# Side-chain swaps in a minibinder against thioredoxin domain-containing protein 17

A phenylalanine projects from a helix of thioredoxin domain-containing protein 17 from Parachela, offering its ring to a 71-residue minibinder. All structures and outcomes here are computed, and none has been checked by experiment.

Target sequence: MTLDGTSESPSHQVHSHHSAMASPTHLHKASSVFEFRAWGQECHSRIPKFFGYFYGNEDPTTGRSWCPDCVIAEPIIKEALKHAPDGTQMIRTAVGNRDEWKNPENEWRRELKLKCIPTLIKFVEGREVDRLEELDCASPDRVSEFLQDC

Starting binder: VSDEEEEGGRFGLLRAIRNYRRVRRAAEEEGIEAAERIAREFLATVRSPRFARFYRKEFERLLEEARRAAQ

Predicted structure:
Amino acid sequence: MTLDGTSESPSHQVHSHHSAMASPTHLHKASSVFEFRAWGQECHSRIPKFFGYFYGNEDPTTGRSWCPDCVIAEPIIKEALKHAPDGTQMIRTAVGNRDEWKNPENEWRRELKLKCIPTLIKFVEGREVDRLEELDCASPDRVSEFLQDC
Amino acid sequence: VSDEEEEGGRFGLLRAIRNYRRVRRAAEEEGIEAAERIAREFLATVRSPRFARFYRKEFERLLEEARRAAQ
Repeated sequence: MTLDGTSESPSHQVHSHHSAMASPTHLHKASSVFEFRAWGQECHSRIPKFFGYFYGNEDPTTGRSWCPDCVIAEPIIKEALKHAPDGTQMIRTAVGNRDEWKNPENEWRRELKLKCIPTLIKFVEGREVDRLEELDCASPDRVSEFLQDC
Repeated sequence: VSDEEEEGGRFGLLRAIRNYRRVRRAAEEEGIEAAERIAREFLATVRSPRFARFYRKEFERLLEEARRAAQ
């Protein structure tokens, strides 16, 4: 199953392979704290649980983040999402280019106490309840368990 | 269709995000008075009390940061 906003598997209904064709996952993109909070309101109104994934901006030409750890984590997060529970909600959040991230007054460092990237945060009832940081985001088992944990 | 449903949908949130960016840009390029006007005009269009409260709080935070930066 394609993700929200991607190419439709313009064909729909079929054998089961099923594939494990994914249940709907609600993905949003944010590039500011306001955008993150706005999408968080929409996620909360559906089910009061969602994840934020925070990474360094991707080069529009290559698609790669300037942050090497984020480059490693990205495919791991993507794969784990395929097996996450139905209705899983995630806000993919670009925290800035390298210079913006290195600035100690970066809004993400202030507003979410973000210390490092990549970081994955679980929100329940509008509050952060847990996070995975850096090398933990490069562990498929840790990421998969984190996305499946209630 | 209720105001909550319209303003909480993808279109309504994208409109709010666009106006937030307009306010930030105005504060940087035109000055704080222009930014305050744009914020006020957008907030006047928000019918849902819940979203009006949320956006008002967020836009005021943005404007406070802009005022400090102007000093």

That ring, target Phe34, starts out surrounded by the binder's Ile17 and Tyr20 from helix 2 and Tyr55, Glu58 and Phe59 from helix 4. Helix 2 also covers target Trp39, while helix 4 lies against target Arg37, Ala38 and Gln41. Each variant is made from, and compared with, the incumbent, the best design so far. Residues belong to the binder unless marked as the target's.

## Arg24Lys and Glu58Thr

With Arg24Lys and Glu58Thr, predicted affinity is lower. Arg24, on helix 2, only grazes target Glu107, whereas Glu58 rests on target Phe34 and forms a salt bridge with target Arg37. Threonine cannot supply that charge, a plausible cost, but the variant has no reliable pose and the swaps cannot be judged separately.

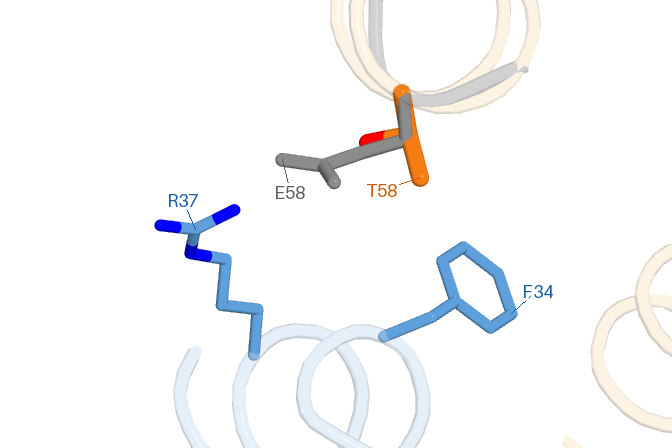
Glu58Thr overlaid on the earlier pose, with the old side chain gray, the new one orange, and target Phe34 and Arg37 blue. The close-ups each come from a single predicted structure, whose polar contacts are dashed; the description keeps to bonds found in a majority of the models.

## Phe51Ile and Glu58Ala

Pairing Phe51Ile with Glu58Ala is expected to hurt. Phe51, on helix 4, makes only marginal contact with target Gln41, and alanine at 58 removes the carboxylate facing target Arg37. The lost salt bridge is again a suspect, although the binder's placement is uncertain and either swap could contribute.

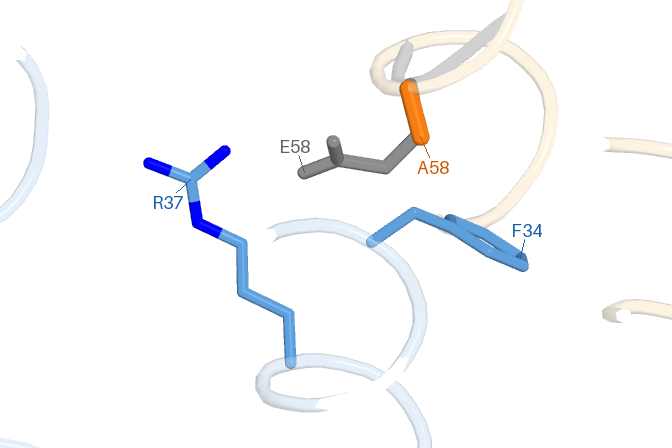
Glu58Ala laid onto the earlier pose beside target Phe34 and Arg37.

## Tyr55Lys

The Tyr55Lys variant is predicted to bind more weakly. Tyrosine sets an aromatic ring against target Phe34, whereas lysine offers a flexible chain with a charged tip. That probably suits a nonpolar neighbour poorly, though no dependable structure shows where the lysine goes.

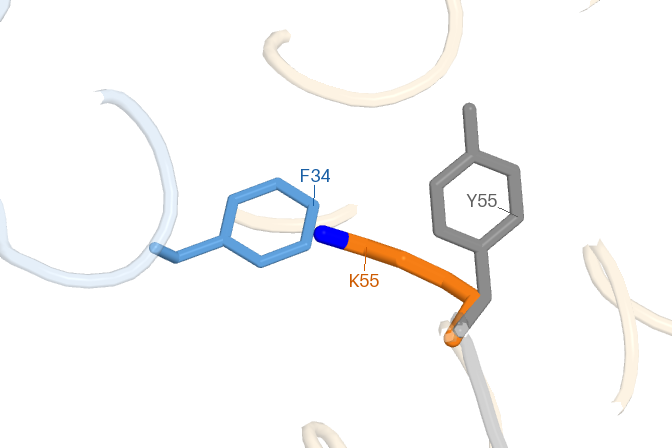
Tyr55Lys superimposed on the earlier pose, with target Phe34.

## Tyr20Asn and Arg24Met

Together, Tyr20Asn and Arg24Met come out behind in the prediction. Small, polar asparagine replaces another ring touching target Phe34, and methionine removes a positive charge near target Glu107. Lost ring packing seems the likelier cause, but the swaps are not isolated and the new contacts are unresolved.

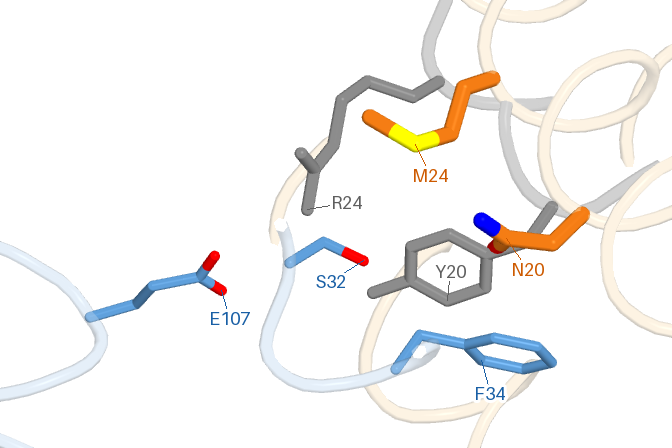
Tyr20Asn and Arg24Met with target Ser32, Phe34 and Glu107.

## Leu13Ile

Leu13Ile makes predicted affinity much higher, and this variant becomes the incumbent. From helix 2, both isomers nestle against target Ala38, Trp39 and Glu42, while nearby Ile17 loses its contact with target Phe34 in this model. Isoleucine branches closer to the backbone and may fit the surface more snugly, but the contacts alone do not explain so large a gain.

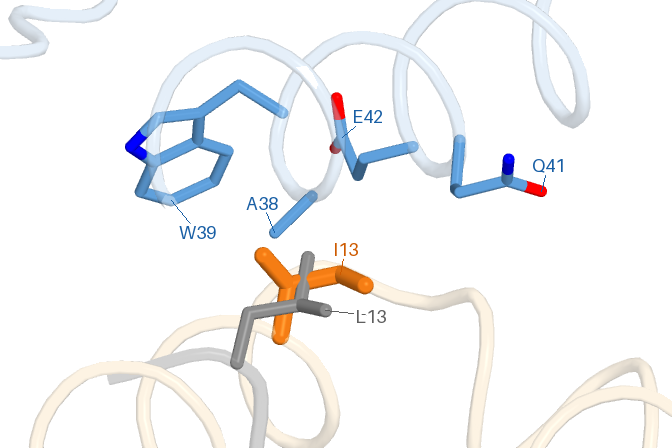
Leu13Ile among target Ala38, Trp39, Gln41 and Glu42.

## Glu7Asp and Phe51Trp

The variant with Glu7Asp and Phe51Trp is predicted to bind more tightly, so both swaps join Ile13 in the incumbent. Position 7, on helix 1, has no persistent target contact with either acid. Phe51 by now leans on target Gln41, and tryptophan does the same. Its broader ring may cover the glutamine better, although neither swap is tested alone.

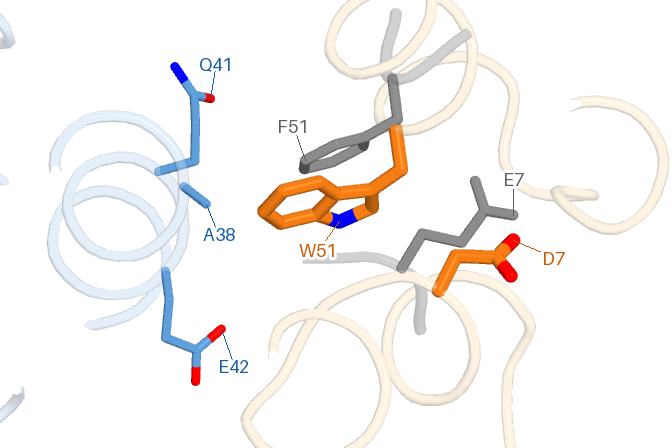
Phe51Trp and Glu7Asp, shown with target Ala38, Gln41 and Glu42.

## Arg10Pro

Arg10Pro leaves predicted affinity essentially unchanged, and the incumbent keeps its arginine. Both residues touch target Trp39 from the early part of helix 2. Proline is often tolerated near the start of a helix, and the tie suggests that this contact does not require a positive charge.

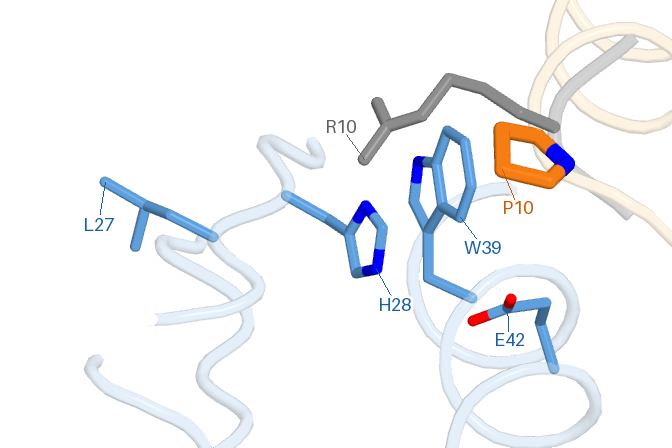
Arg10Pro near target Leu27, His28, Trp39 and Glu42.

## Glu58Lys

Reversing a charge with Glu58Lys is expected to hurt. Lysine still lies against target Phe34 and Arg37, but the salt bridge is gone. Arg61 also ceases to sit near the like charge of target Arg37, which evidently does not compensate. This single swap supports the inference that an acid is useful at 58, as the threonine and alanine variants suggest.

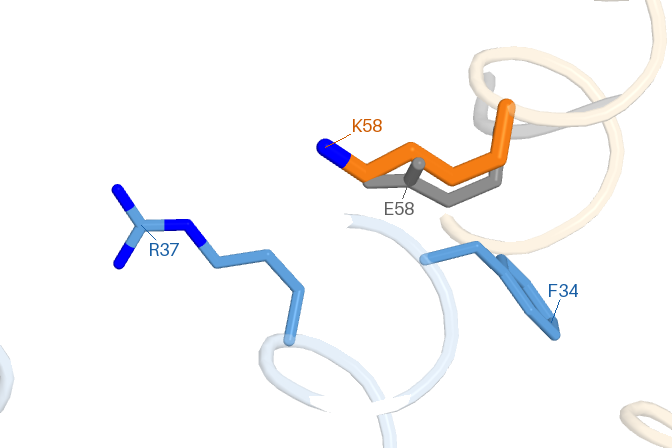
Glu58Lys beside target Phe34 and Arg37.

## Ile13Trp

Predicted affinity is far lower with Ile13Trp. Isoleucine fits against target Ala38, Trp39 and Glu42, whereas the tryptophan variant cannot be placed with confidence. The bulky indole probably needs more room than exists between the binder and target helices.

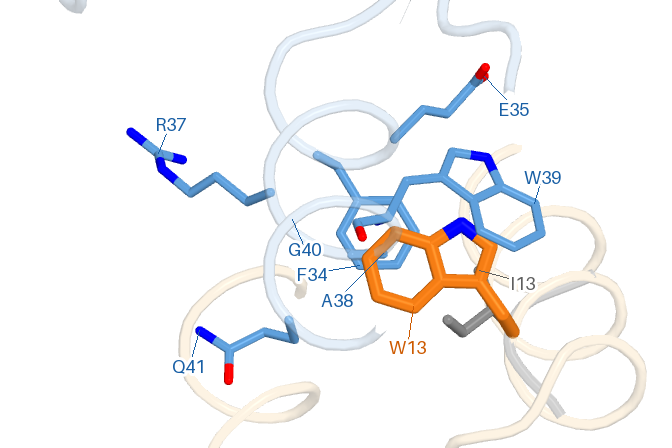
Ile13Trp overlaid on the earlier pose, with target residues including Phe34, Ala38, Trp39 and Gln41.

## Ile13Phe and Arg61Tyr

Ile13Phe combined with Arg61Tyr comes out far behind in the prediction. On helix 4, tyrosine removes a positive charge close to target Arg37, while phenylalanine puts a rigid ring in the position facing target Ala38 and Trp39. Crowding at 13 would agree with the tryptophan result, but no trustworthy pose emerges, and Arg61Tyr may share the cost.

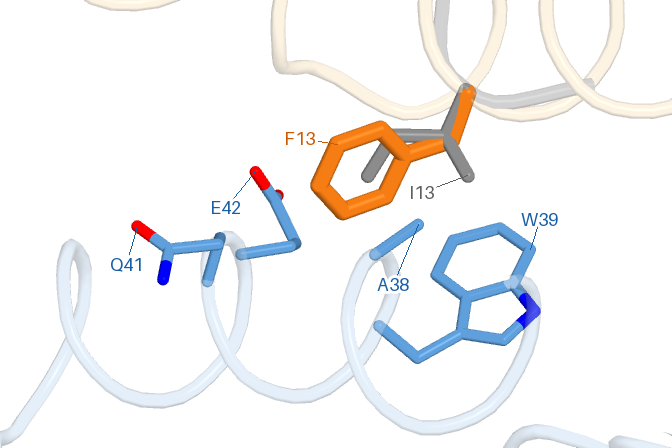
Ile13Phe laid onto the earlier pose among target Ala38, Trp39, Gln41 and Glu42.

## Tyr20Val

With Tyr20Val, the design is predicted to bind more weakly. Valine still reaches target Phe34, and Ala16 now touches that ring too, but Leu14 and Ile17 lose contact with target Trp39. Helix 2 may settle toward the phenylalanine to make up for the shorter side chain, sacrificing packing elsewhere.

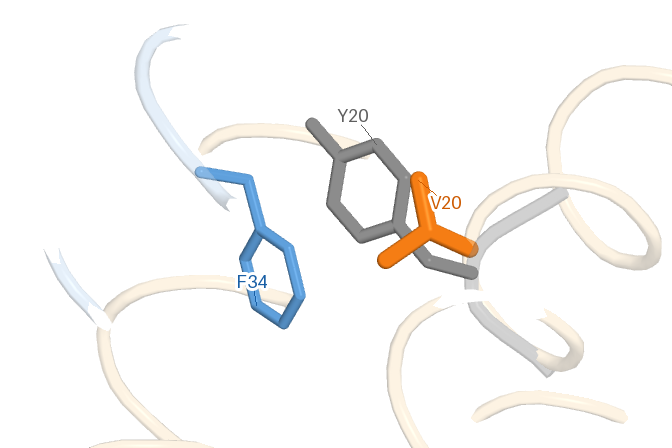
Tyr20Val at target Phe34, with the old binder laid onto the new pose.

## Gly9Ala and Tyr20Lys

Gly9Ala and Tyr20Lys together are expected to hurt badly. Gly9 sits in a loop and hydrogen-bonds through its backbone to target Glu42, a geometry that alanine might strain. Lysine at 20, like asparagine and valine, offers target Phe34 no aromatic partner. Either loss could matter, and the modelled complex is too uncertain to distinguish them.

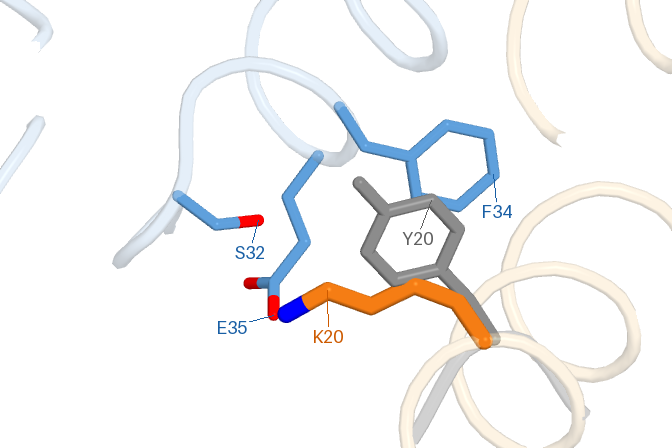
Tyr20Lys superimposed on the earlier pose near target Ser32, Phe34 and Glu35.

## Tyr55Ile

Tyr55Ile gives a much lower predicted affinity. Unlike tyrosine, isoleucine makes no lasting contact with target Phe34. Phe59 also comes off that ring, and Arg50 loses a hydrogen bond to target Ser45. Taken with the lysine variant, this suggests that position 55 needs the reach and flat face of a ring, beyond simple hydrophobicity.

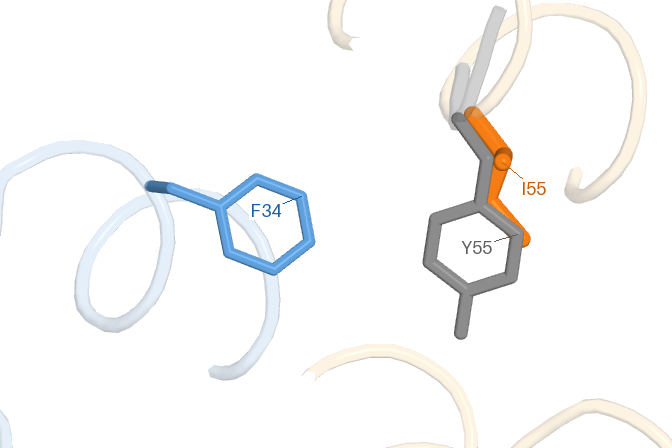
Tyr55Ile shown with target Phe34.

## Arg10Phe and Phe54Ala

A design carrying Arg10Phe and Phe54Ala is predicted to bind far more weakly. In the incumbent, Arg10 touches target Trp39, and Phe54 on helix 4 spans target Arg37, Ala38 and Gln41. Neither replacement keeps a stable contact, and the binder shifts. Removing the ring at 54 plausibly takes away a central support, though the swap at 10 may contribute.

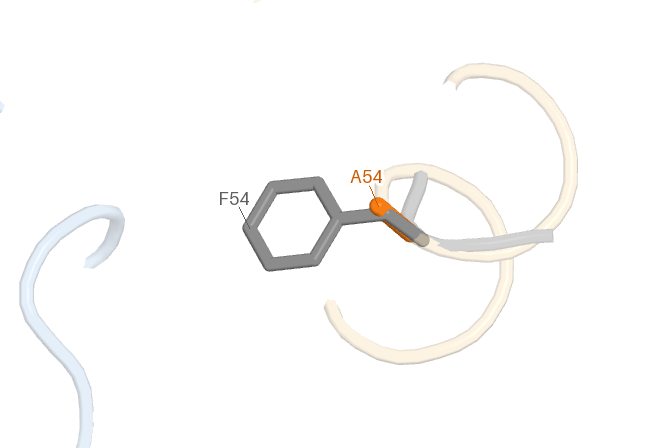
Phe54Ala with the old binder laid onto the new pose, where no target residue is near enough to draw.

## Arg21Tyr and Phe54Ile

For Arg21Tyr with Phe54Ile, predicted affinity is much lower. On helix 2, tyrosine trades arginine's salt bridge with target Glu35 for a hydrogen bond and packing. Isoleucine at 54 retains target Gln41 but misses target Arg37 and Ala38. The lost charge pairing and the smaller footprint are both credible causes.

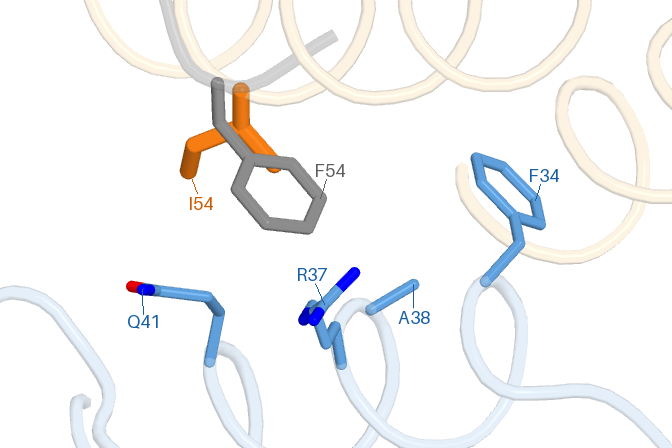
Phe54Ile with target Phe34, Arg37, Ala38 and Gln41.

## Arg10His and Phe54Ser

Arg10His plus Phe54Ser falls far behind in the prediction. Histidine keeps the contact with target Trp39 and adds packing and a hydrogen bond to target Glu42, but serine holds none of the partners of Phe54. The binder moves, parting Arg50 from target Ser45, breaking the Glu58 salt bridge and drawing Arg61 away from target Arg37. Every variant lacking Phe54 fares much worse, which implicates that ring, although each carries a second swap.

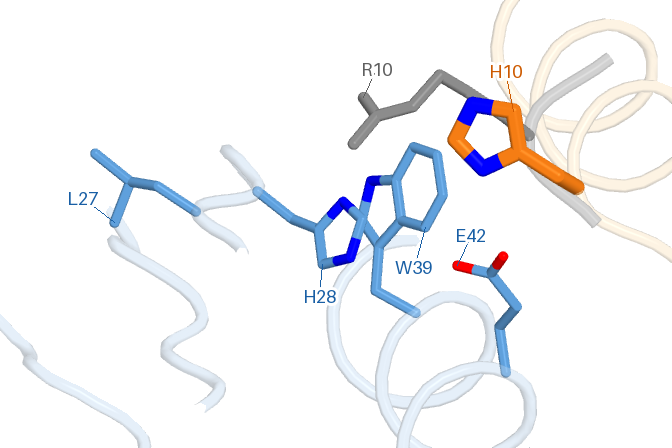
Arg10His near target Leu27, His28, Trp39 and Glu42.

## Arg61Trp

The swap Arg61Trp is expected to hurt. Arginine sits close to the like charge of target Arg37, and tryptophan removes that apparent repulsion without finding a steady partner of its own. The contacts do not account for the decline.

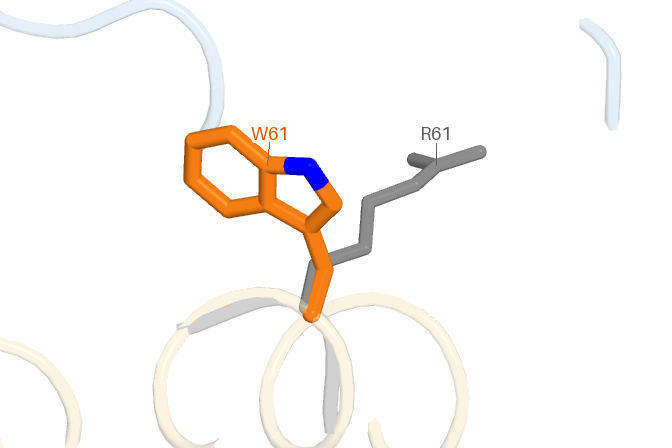
Arg61Trp with the old binder laid onto the new pose and no target residue within drawing range.

## What this target wants from a binder

The best design overall carries Glu7Asp, Leu13Ile and Phe51Trp. Its interface is modelled with confidence, and its predicted affinity is far higher than that of the start.

Final binder: VSDEEEDGGRFGILRAIRNYRRVRRAAEEEGIEAAERIAREFLATVRSPRWARFYRKEFERLLEEARRAAQ

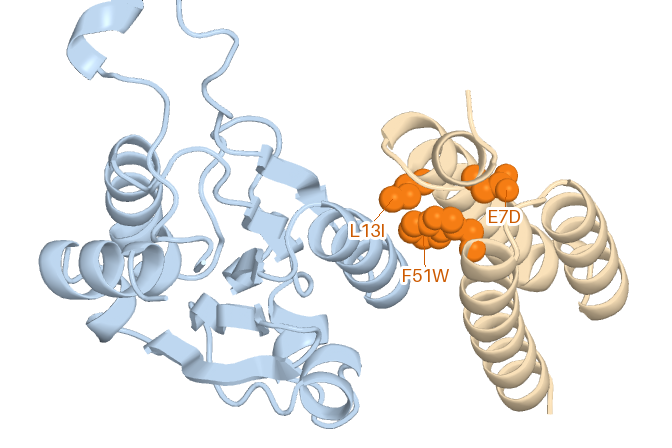
The final complex, with the target pale blue, the binder pale orange and the side chains that differ from the start as orange spheres.

The predictions favor an aromatic enclosure for target Phe34, with rings at binder positions 20 and 55. Phe59 completes it along with Ile17, which touches that ring again in the final model, though neither is varied. A ring at 54 also appears important for covering target Arg37, Ala38 and Gln41. Smaller or charged replacements for these rings are best avoided, since every variant that tries one comes out behind.

Against target Ala38, Trp39 and Glu42, the predictions favor compact, branched isoleucine at 13 over leucine and disfavor aromatic bulk. There is room for tryptophan at 51, beside target Gln41, although its predicted benefit is seen only together with Asp7. Position 10 is more forgiving, accepting proline as readily as arginine.

Around this core, the predictions favor an acid at 58 opposite target Arg37. Keeping Arg21 opposite target Glu35 and Gly9 beside target Glu42 is prudent, though that evidence comes from paired swaps. They also favor leaving Arg61 in place over an aromatic substitute, because removing an apparent charge conflict does not by itself raise predicted affinity.